# Side-chain chemistry at the interface of a minibinder and a protein tyrosine phosphatase

The target site on this protein tyrosine phosphatase mixes exposed aromatic and aliphatic side chains with charged and polar ones. A binder must cover the nonpolar surface while compensating any polar groups that it strips of water. The designs below are variants of a 93-residue minibinder facing this problem. All structures and binding outcomes are computed, and none has been measured.

Target sequence: MSKQVSVLFVCLGNICRSPSAEGVFRSLVEKSGLEDSIKIDSCGTGDWHIGKAPDSRATQAARKRGIDISNLRARQFVADDLDGFDYVLVMDQQNLADVTDIWRQSGGTRPELFLGYGRSHHQEVPDPYYGGTDGFEFVLDLIHEAGEGLLVDIRERLA

Starting binder sequence: QFLYRKSGGDPERDLRRLQRMFRYLFYYYFGEYGDPNDPEFQRLLREARGIDRMSAEEIRRFYERFLRALIRRNGADHPDVQHFQRIMDRLLN

This is the structural model for those sequences.
């Protein structure tokens, strides 16, 4: 009856791609009325930004779409996350390799590429920095499309 | 942890990992603490397009130029610039 699904988004720093994915996906979940059924979090494979707010450019890009990620704070991925989440969704192949190495030691939920839930030809959510402002918008477009596909998958799981 | 692992004798993999990590750090610190209107930062940004083709020594030299520019703009005592130095010291050693 009160079935709940949990989703963890993972990138390197937890200041750009994964908090953007968290914010976008939370917005999609809220618009679908599923906020009580779906828990969402994000973290990073690295320890560089622990406790820091998201990148200011990422925050601004999300805000243009009505999504506020400014209150999120970076945390590091831990092995216990693999037992704590039904979906462990990574942004790129390096993230996948790093989390898979931990998964091989500890088991739990197998990490997978987030964009596997999307329909675009892109396999990874790139770091947005290389393309200036357009890079942040491109990242949000990829995230939104994959988030829609993820929500379809989760709805079937909750039914 | 993951950030500093060596591959145990695969220098090409180690270099690709260094390149990817430095590219991330460059664009983050440039965006938060750089000046896109300053000619030296504009030159650094153009050169950063080649990070994936740099050797470890070239990355060290490029990082040193970038760090000096960040220090000139933000001050040597800026805590986030000092944090960047600590990260890079660990990555390059």
């Amino acid at each position: 009856m009160s079935k709940q699904v949990s989703v963890l988004f993972v990138c390197l720093g937890n200041i750009c791609r994964s908090p953007s994915a968290e914010g976008v996906f939370r917005s999609l979940v809220e618009k679908s009325g599923l906020e009580d059924s779906i828990k969402i979090d994000s973290c990073g494979t690295g320890d560089w930004h622990i406790g820091k707010a998201p990148d200011s450019r990422a925050t601004q890009a999300a805000r243009k779409r009505g999504i506020d990620i400014s209150n999120l704070r970076a945390r590091q991925f831990v092995a216990d996350d693999l037992d704590g989440f039904d979906y462990v969704l990574v942004m790129d192949q390096q993230n996948l390799a790093d989390v898979t190495d931990i998964w091989r030691q500890s088991g739990g939920t197998r990490p997978e590429l987030f964009l596997g839930y999307g329909r675009s030809h892109h396999q990874e959510v790139p770091d947005p920095y290389y393309g200036g402002t357009d890079g942040f918008e491109f990242v949000l477009d990829l995230i939104h499309e994959a988030g829609e596909g993820l929500l379809v998958d989760i709805r079937e799981r909750l039914a | 942890q993951f950030l500093y692992r060596k591959s145990g004798g695969d220098p090409e993999r180690d270099l690709r990992r260094l390149q990817r990590m430095f590219r991330y750090l460059f664009y983050y610190y440039f965006g938060e603490y750089g000046d896109p209107n300053d000619p030296e930062f504009q030159r650094l940004l153009r050169e950063a397009r080649g990070i994936d083709r740099m050797s470890a020594e070239e990355i060290r030299r490029f990082y040193e130029r970038f760090l000096r520019a960040l220090i000139r703009r933000n001050g040597a005592d800026h805590p986030d610039v000092q944090h960047f130095q600590r990260i890079m010291d660990r990555l390059l050693n």

Each design carries one binder mutation and is compared with the parent sequence, the best design up to that point. A mutation is carried forward only if it improves predicted binding.

## The N-terminal loop and helical flanks

Asp80Tyr replaces a residue in binder helix 4 that forms a salt bridge with target Lys52. Should this mutation be made, recognition of the target is predicted to deteriorate. The variant cannot be placed reliably on the target, so its contacts are unknown, although loss of the charge pair is a plausible cause. Asp80 is kept.

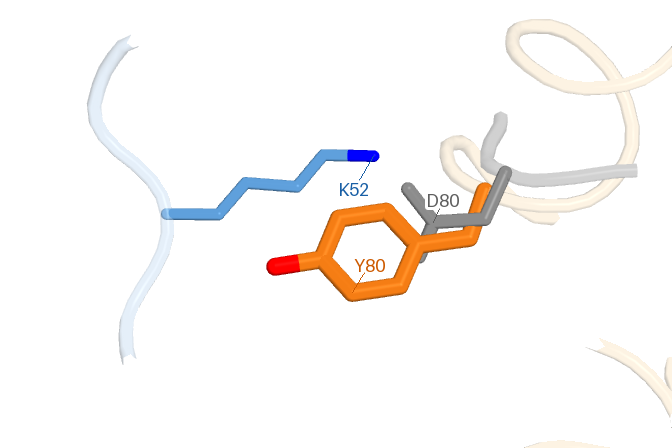
Asp80Tyr is shown with the old side chain in gray, the new one in orange and target Lys52 in blue. The close-ups each come from a single predicted structure, whose polar contacts are dashed; some don't hold up in repeat predictions, and the text doesn't count them.

Phe2Asn alters a residue in the binder's N-terminal loop that rests against target Thr45, Asp98 and Ile102. Introduced into the parent sequence, it produces no net change in predicted binding. The asparagine finds no lasting partner, which suggests that the ring's contacts are dispensable.

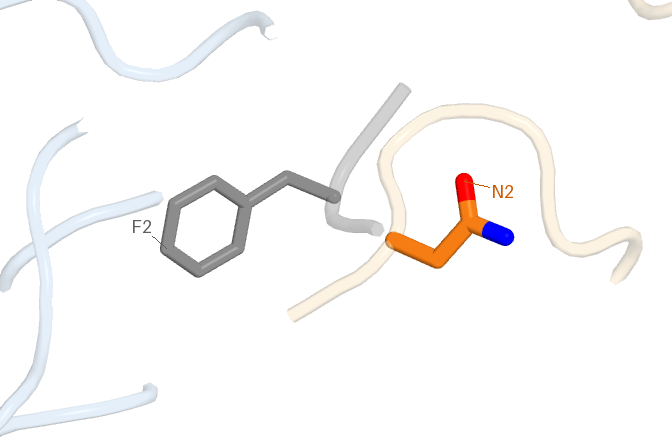
Phe2Asn is shown with the old binder superimposed on the new pose and no target residue near enough to draw.

Leu91Trp enlarges a helix 4 residue that only grazes target Trp48. On evaluation, this binder is predicted to bind about as strongly as the parent sequence. The new indole makes no stable target contact. In the binder's loop, Leu3 and Tyr4 gain contacts while Phe2 and Leu3 lose others, and these shifts may cancel.

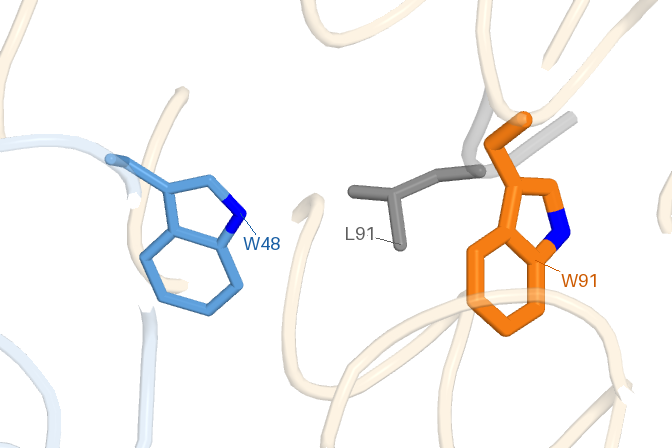
Leu91Trp is shown with target Trp48.

Arg17Asn replaces an arginine in binder helix 1 that pairs with target Asp98. By the model's reckoning, the variant is about as good a binder as the parent sequence. The asparagine loses the salt bridge and merely brushes target Gln94. Competition from water may leave that bridge with little net value.

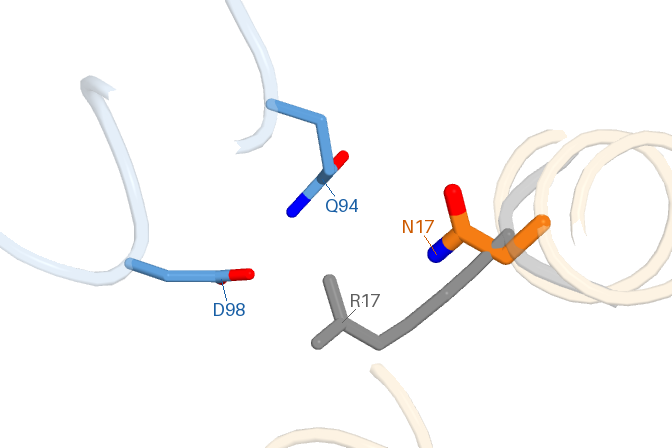
Binder Arg17Asn is shown with target Gln94 and Asp98.

Arg5His changes a loop residue that forms a salt bridge with target Asp101. With histidine present, the binder's grip on the target is expected to hold. The new side chain has no persistent contact, so this charge pair also appears to contribute little.

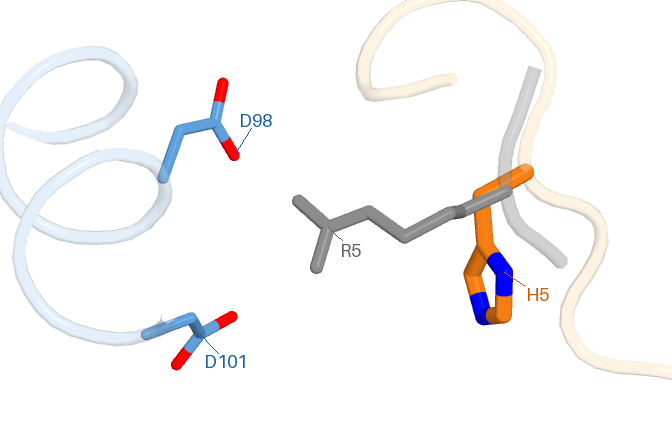
Arg5His is shown with target Asp98 and Asp101.

Phe2Pro again replaces the ring lying against target Thr45, Asp98 and Ile102. The change is neutral for computed binding. Proline only skims target Thr45, Asp47 and Gln76, but binder Gln1 and Leu3 gain backbone hydrogen bonds to target Gln76 and Thr45, respectively. Leu3 also leaves target Gly46 and Trp48 for Phe77. The loop seems able to adopt different arrangements of similar worth.

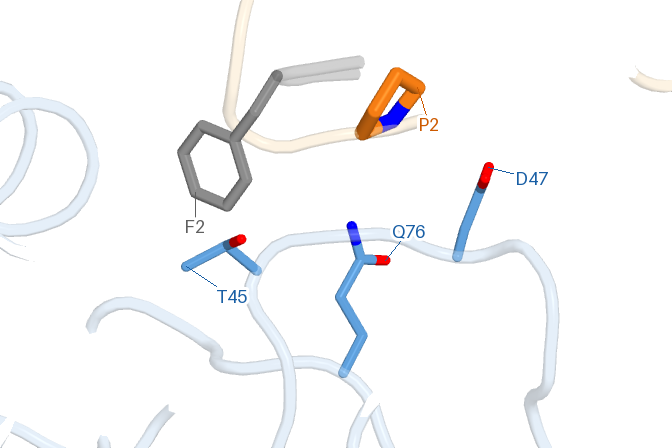
Phe2Pro is shown with target Thr45, Asp47 and Gln76, with the old binder superimposed on the new pose.

Gln1Ser shortens the binder's first residue, which has no regular partner on the target. Should it be made, recognition is predicted to continue essentially unaltered. Serine lightly touches target Asp47 and Gln76, probably too little to matter. Binder Tyr24 and Tyr27 lose contact with target Tyr129 and Tyr130, respectively, at no evident cost.

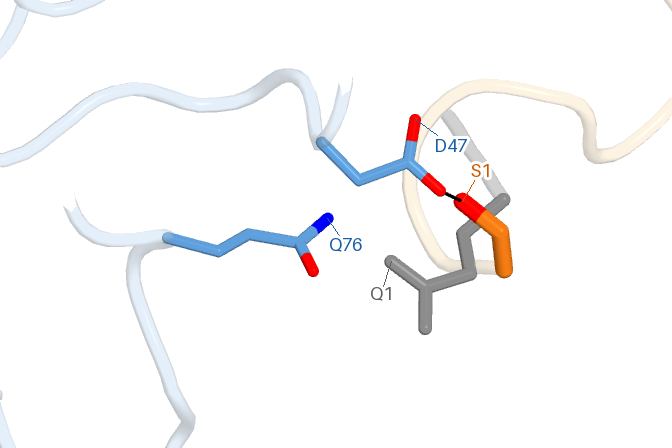
Gln1Ser is shown with target Asp47 and Gln76.

## Helix 1 against the target's aromatic residues

Leu25Met alters a helix 1 residue seated against target Trp48. Introduced into the parent sequence, which is still the starting binder, it produces a loss in predicted binding. Methionine still meets the indole, but binder Tyr4 loses its hydrogen bond to that residue and binder Phe2 parts from target Asp98. The longer, unbranched chain may fit less well and disturb the loop.

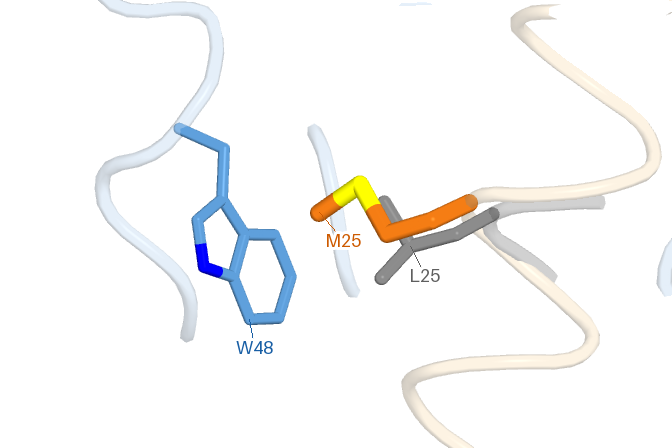
Leu25Met is shown with target Trp48.

Leu25Ile replaces the same neighbor of target Trp48 with its isomer. Once evaluated, this binder is predicted to bind more weakly than the parent sequence. No dependable bound arrangement emerges, so contacts cannot explain the result. Because isoleucine branches closer to the backbone, one inference is that shape matters here beyond hydrophobicity. Leu25 stays.

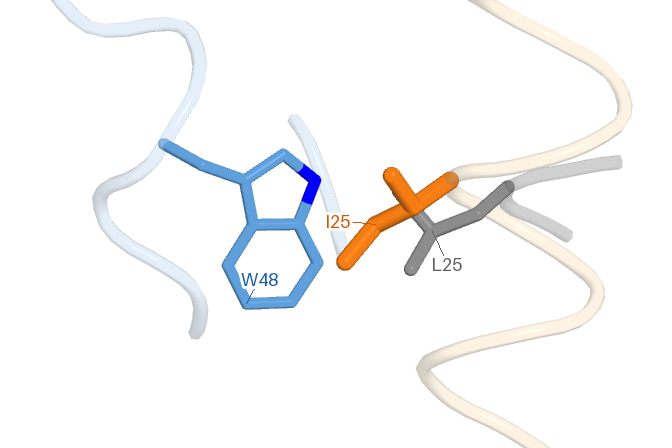
Leu25Ile is shown with target Trp48.

Tyr27Phe removes the hydroxyl from a binder ring that lies against target Tyr129 and Tyr130. By the model's reckoning, the variant roughly matches the parent sequence. Phenylalanine keeps only the Tyr130 contact, suggesting that neither the hydroxyl nor this position's contact with Tyr129 is essential.

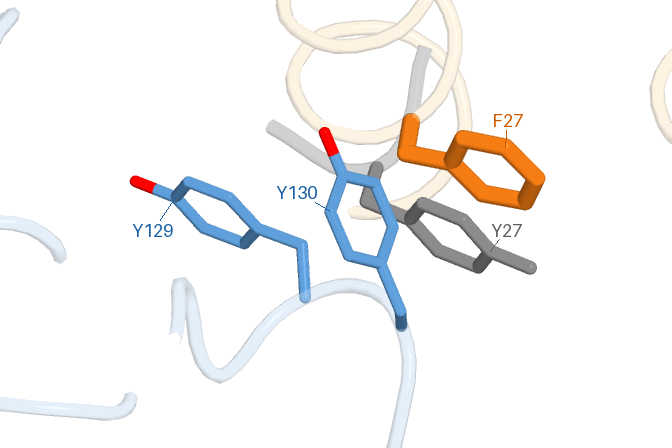
Tyr27Phe is shown with target Tyr129 and Tyr130.

## Helix 1 and the target's polar residues

Arg20Tyr replaces a helix 1 arginine that leans on target Gln94. Provided this mutation is present, the binder's hold on the target is predicted to tighten greatly. Tyrosine fits against target Leu12, Asp92 and Gln94 and forms hydrogen bonds with Asp92 and Asn95. The likely advantage is that a rigid ring covers nonpolar surface while presenting a hydroxyl to nearby polar groups. This design becomes the parent sequence.

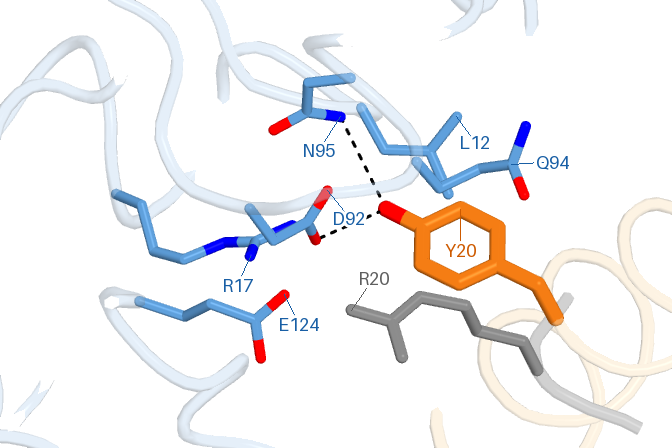
Arg20Tyr is shown with target Leu12, Arg17, Asp92, Gln94, Asn95 and Glu124.

Gly31Asn adds a side chain at a helix 1 position with no sustained target contact. The change helps predicted binding. Asparagine settles against target Arg57. Elsewhere, binder Met21 gains contact with target Leu12, binder Tyr24 exchanges packing against target Tyr129 for His49, and binder Tyr28 forms a hydrogen bond with target Lys52. The gain may reflect the added contact, these adjustments or both. Asn31 joins Tyr20 in the parent sequence.

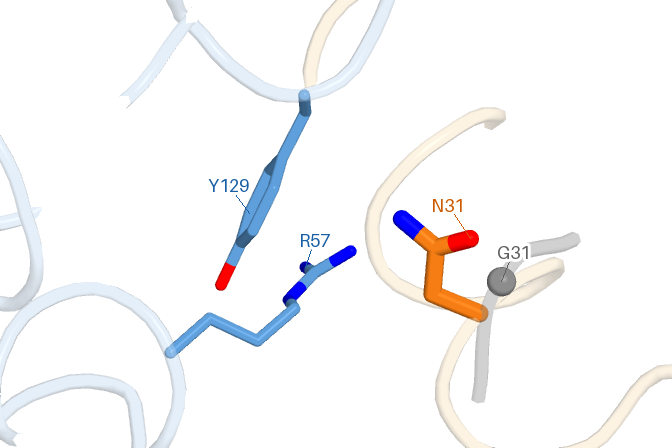
Gly31Asn is shown with target Arg57 and Tyr129.

Met21Tyr replaces a helix 1 residue that now touches target Leu12 and Trp48. Should it be made, recognition is expected to remain much the same. Tyrosine preserves both contacts and adds a hydrogen bond to target Asp98, which may only repay the cost of displacing water. Met21 is retained.

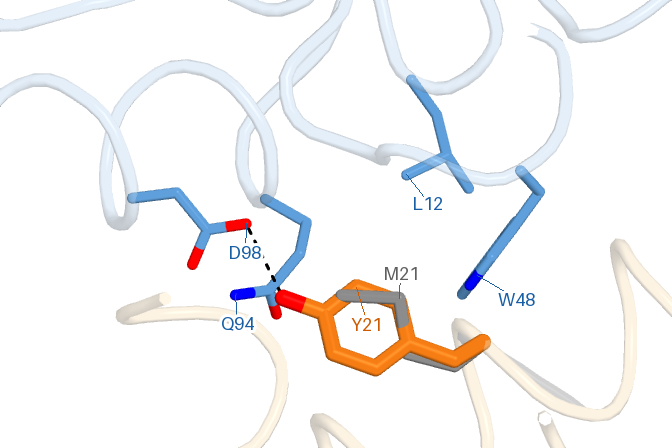
Met21Tyr is shown with target Leu12, Trp48, Gln94 and Asp98.

Tyr20Lys exchanges the binder ring that engages target Leu12, Asp92, Gln94 and Asn95 for a flexible cation. Introduced into the parent sequence, it produces a large loss in predicted binding. Lysine makes only glancing contact with target Gln94 and Tyr130, both of the tyrosine's hydrogen bonds disappear, and binder Met21 separates from target Leu12. Together with the arginine result, this suggests that positive charge cannot replace tyrosine's fit, even near an aspartate. Tyr20 is kept.

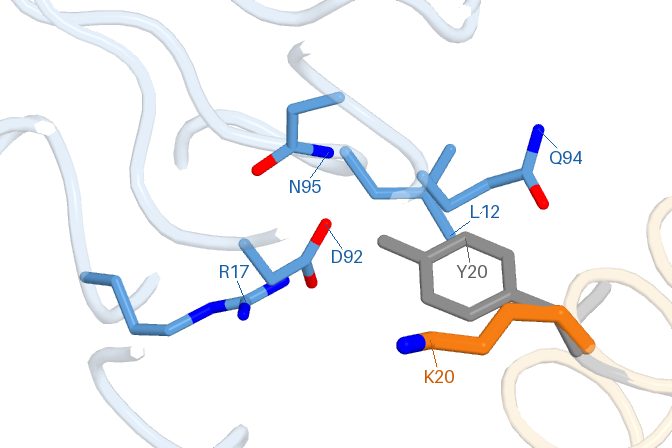
Tyr20Lys is shown with target Leu12, Arg17, Asp92, Gln94 and Asn95.

## Around the target's Trp48 loop

Leu3Met changes a binder loop residue that lies on target Gly46 and Trp48. On evaluation, its predicted binding is about as strong as that of the parent sequence. Methionine keeps both contacts and also reaches target Asp47, consistent with a loop that accommodates either shape. The mutation is not carried forward.

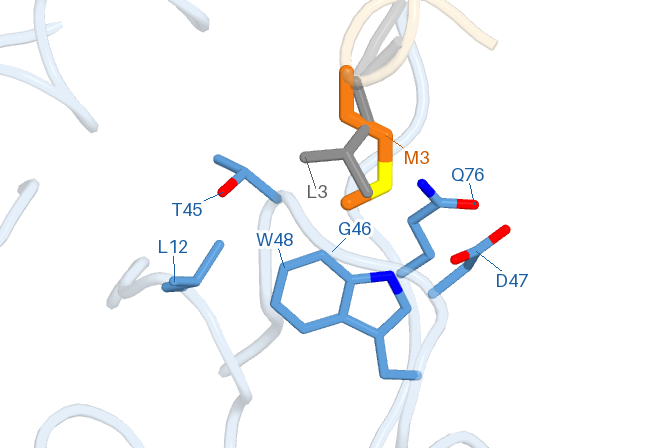
Leu3Met is shown with nearby target residues, including Gly46, Asp47 and Trp48.

Tyr28Thr shortens a helix 1 residue that contacts target Ile15, His49 and Tyr129 and forms a hydrogen bond with Lys52. By the model's reckoning, the variant is a weaker binder than the parent sequence. Threonine retains only a faint contact with target His49. Although it has a hydroxyl, it is probably too short to span these partners, and Tyr28 stays.

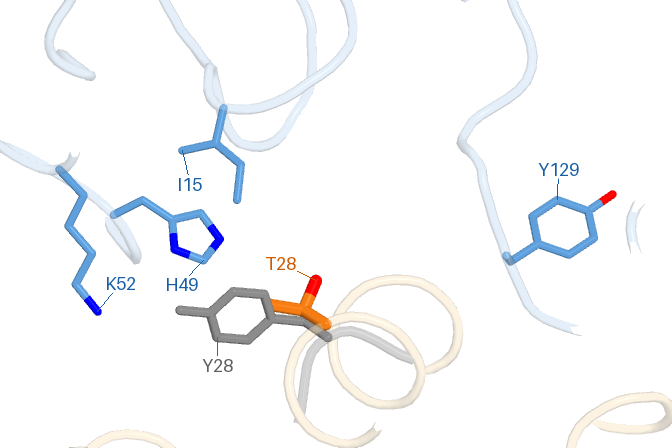
Tyr28Thr is shown with target Ile15, His49, Lys52 and Tyr129.

Leu25Arg puts a charged residue in place of the leucine resting on target Trp48. With arginine present, the binder's hold is predicted to loosen greatly. Arginine still contacts Trp48, but binder Leu3 shifts from that residue to target Thr45, and binder Tyr28 loses its hydrogen bond to target Lys52. A new salt bridge between binder Glu32 and target Arg57 does not compensate. As with methionine and isoleucine, a poorer fit is plausible, perhaps compounded by partial burial of the charge. The mutation is discarded.

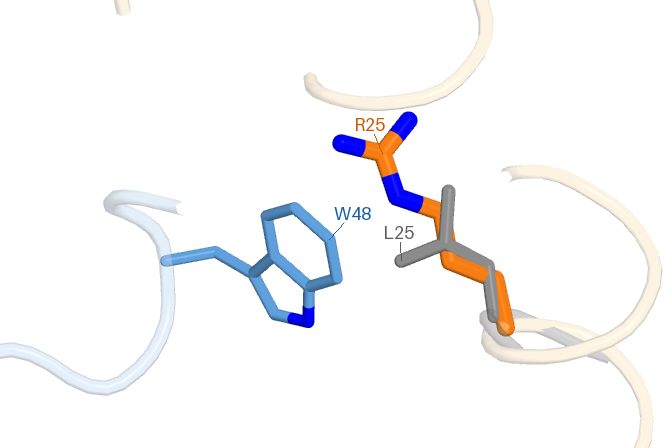
Leu25Arg is shown with target Trp48.

## The interface as a whole

The best design overall carries Arg20Tyr and Gly31Asn and is predicted to bind far better than the starting binder, with a confidently modelled interface.

Final binder sequence: QFLYRKSGGDPERDLRRLQYMFRYLFYYYFNEYGDPNDPEFQRLLREARGIDRMSAEEIRRFYERFLRALIRRNGADHPDVQHFQRIMDRLLN

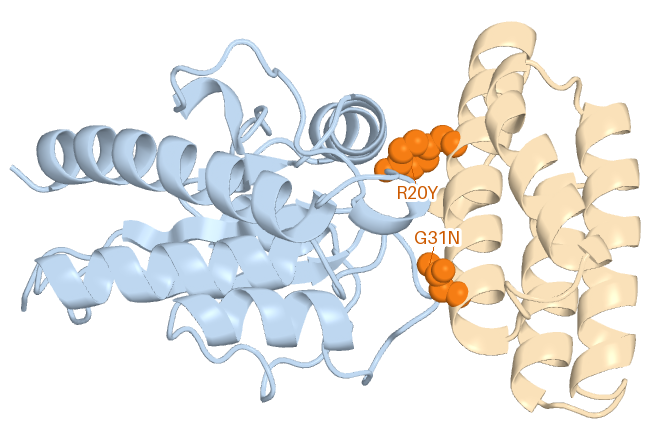
The final complex is shown with the target in pale blue, the binder in pale orange and the side chains that differ from the start as orange spheres.

The predictions favor an interface carried by binder helix 1. Position 20 is best served by tyrosine, which reaches target Leu12 and forms hydrogen bonds with Asp92 and Asn95. Position 25 favors leucine against target Trp48, and position 28 favors tyrosine's reach across target Ile15, His49, Lys52 and Tyr129. Asparagine is preferred to glycine at position 31, beside target Arg57. Position 21 accepts methionine or tyrosine, and position 27 accepts tyrosine or phenylalanine. Binder Tyr24 makes broad contacts, but its importance is untested.

The N-terminal loop and binder positions 17 and 91 tolerate the single mutations examined. The predictions argue against flexible cations at position 20, against methionine, isoleucine or arginine at position 25, and against shortening position 28 to threonine. They also disfavor tyrosine in place of binder Asp80, although that residue's salt bridge is not among the final design's modelled contacts.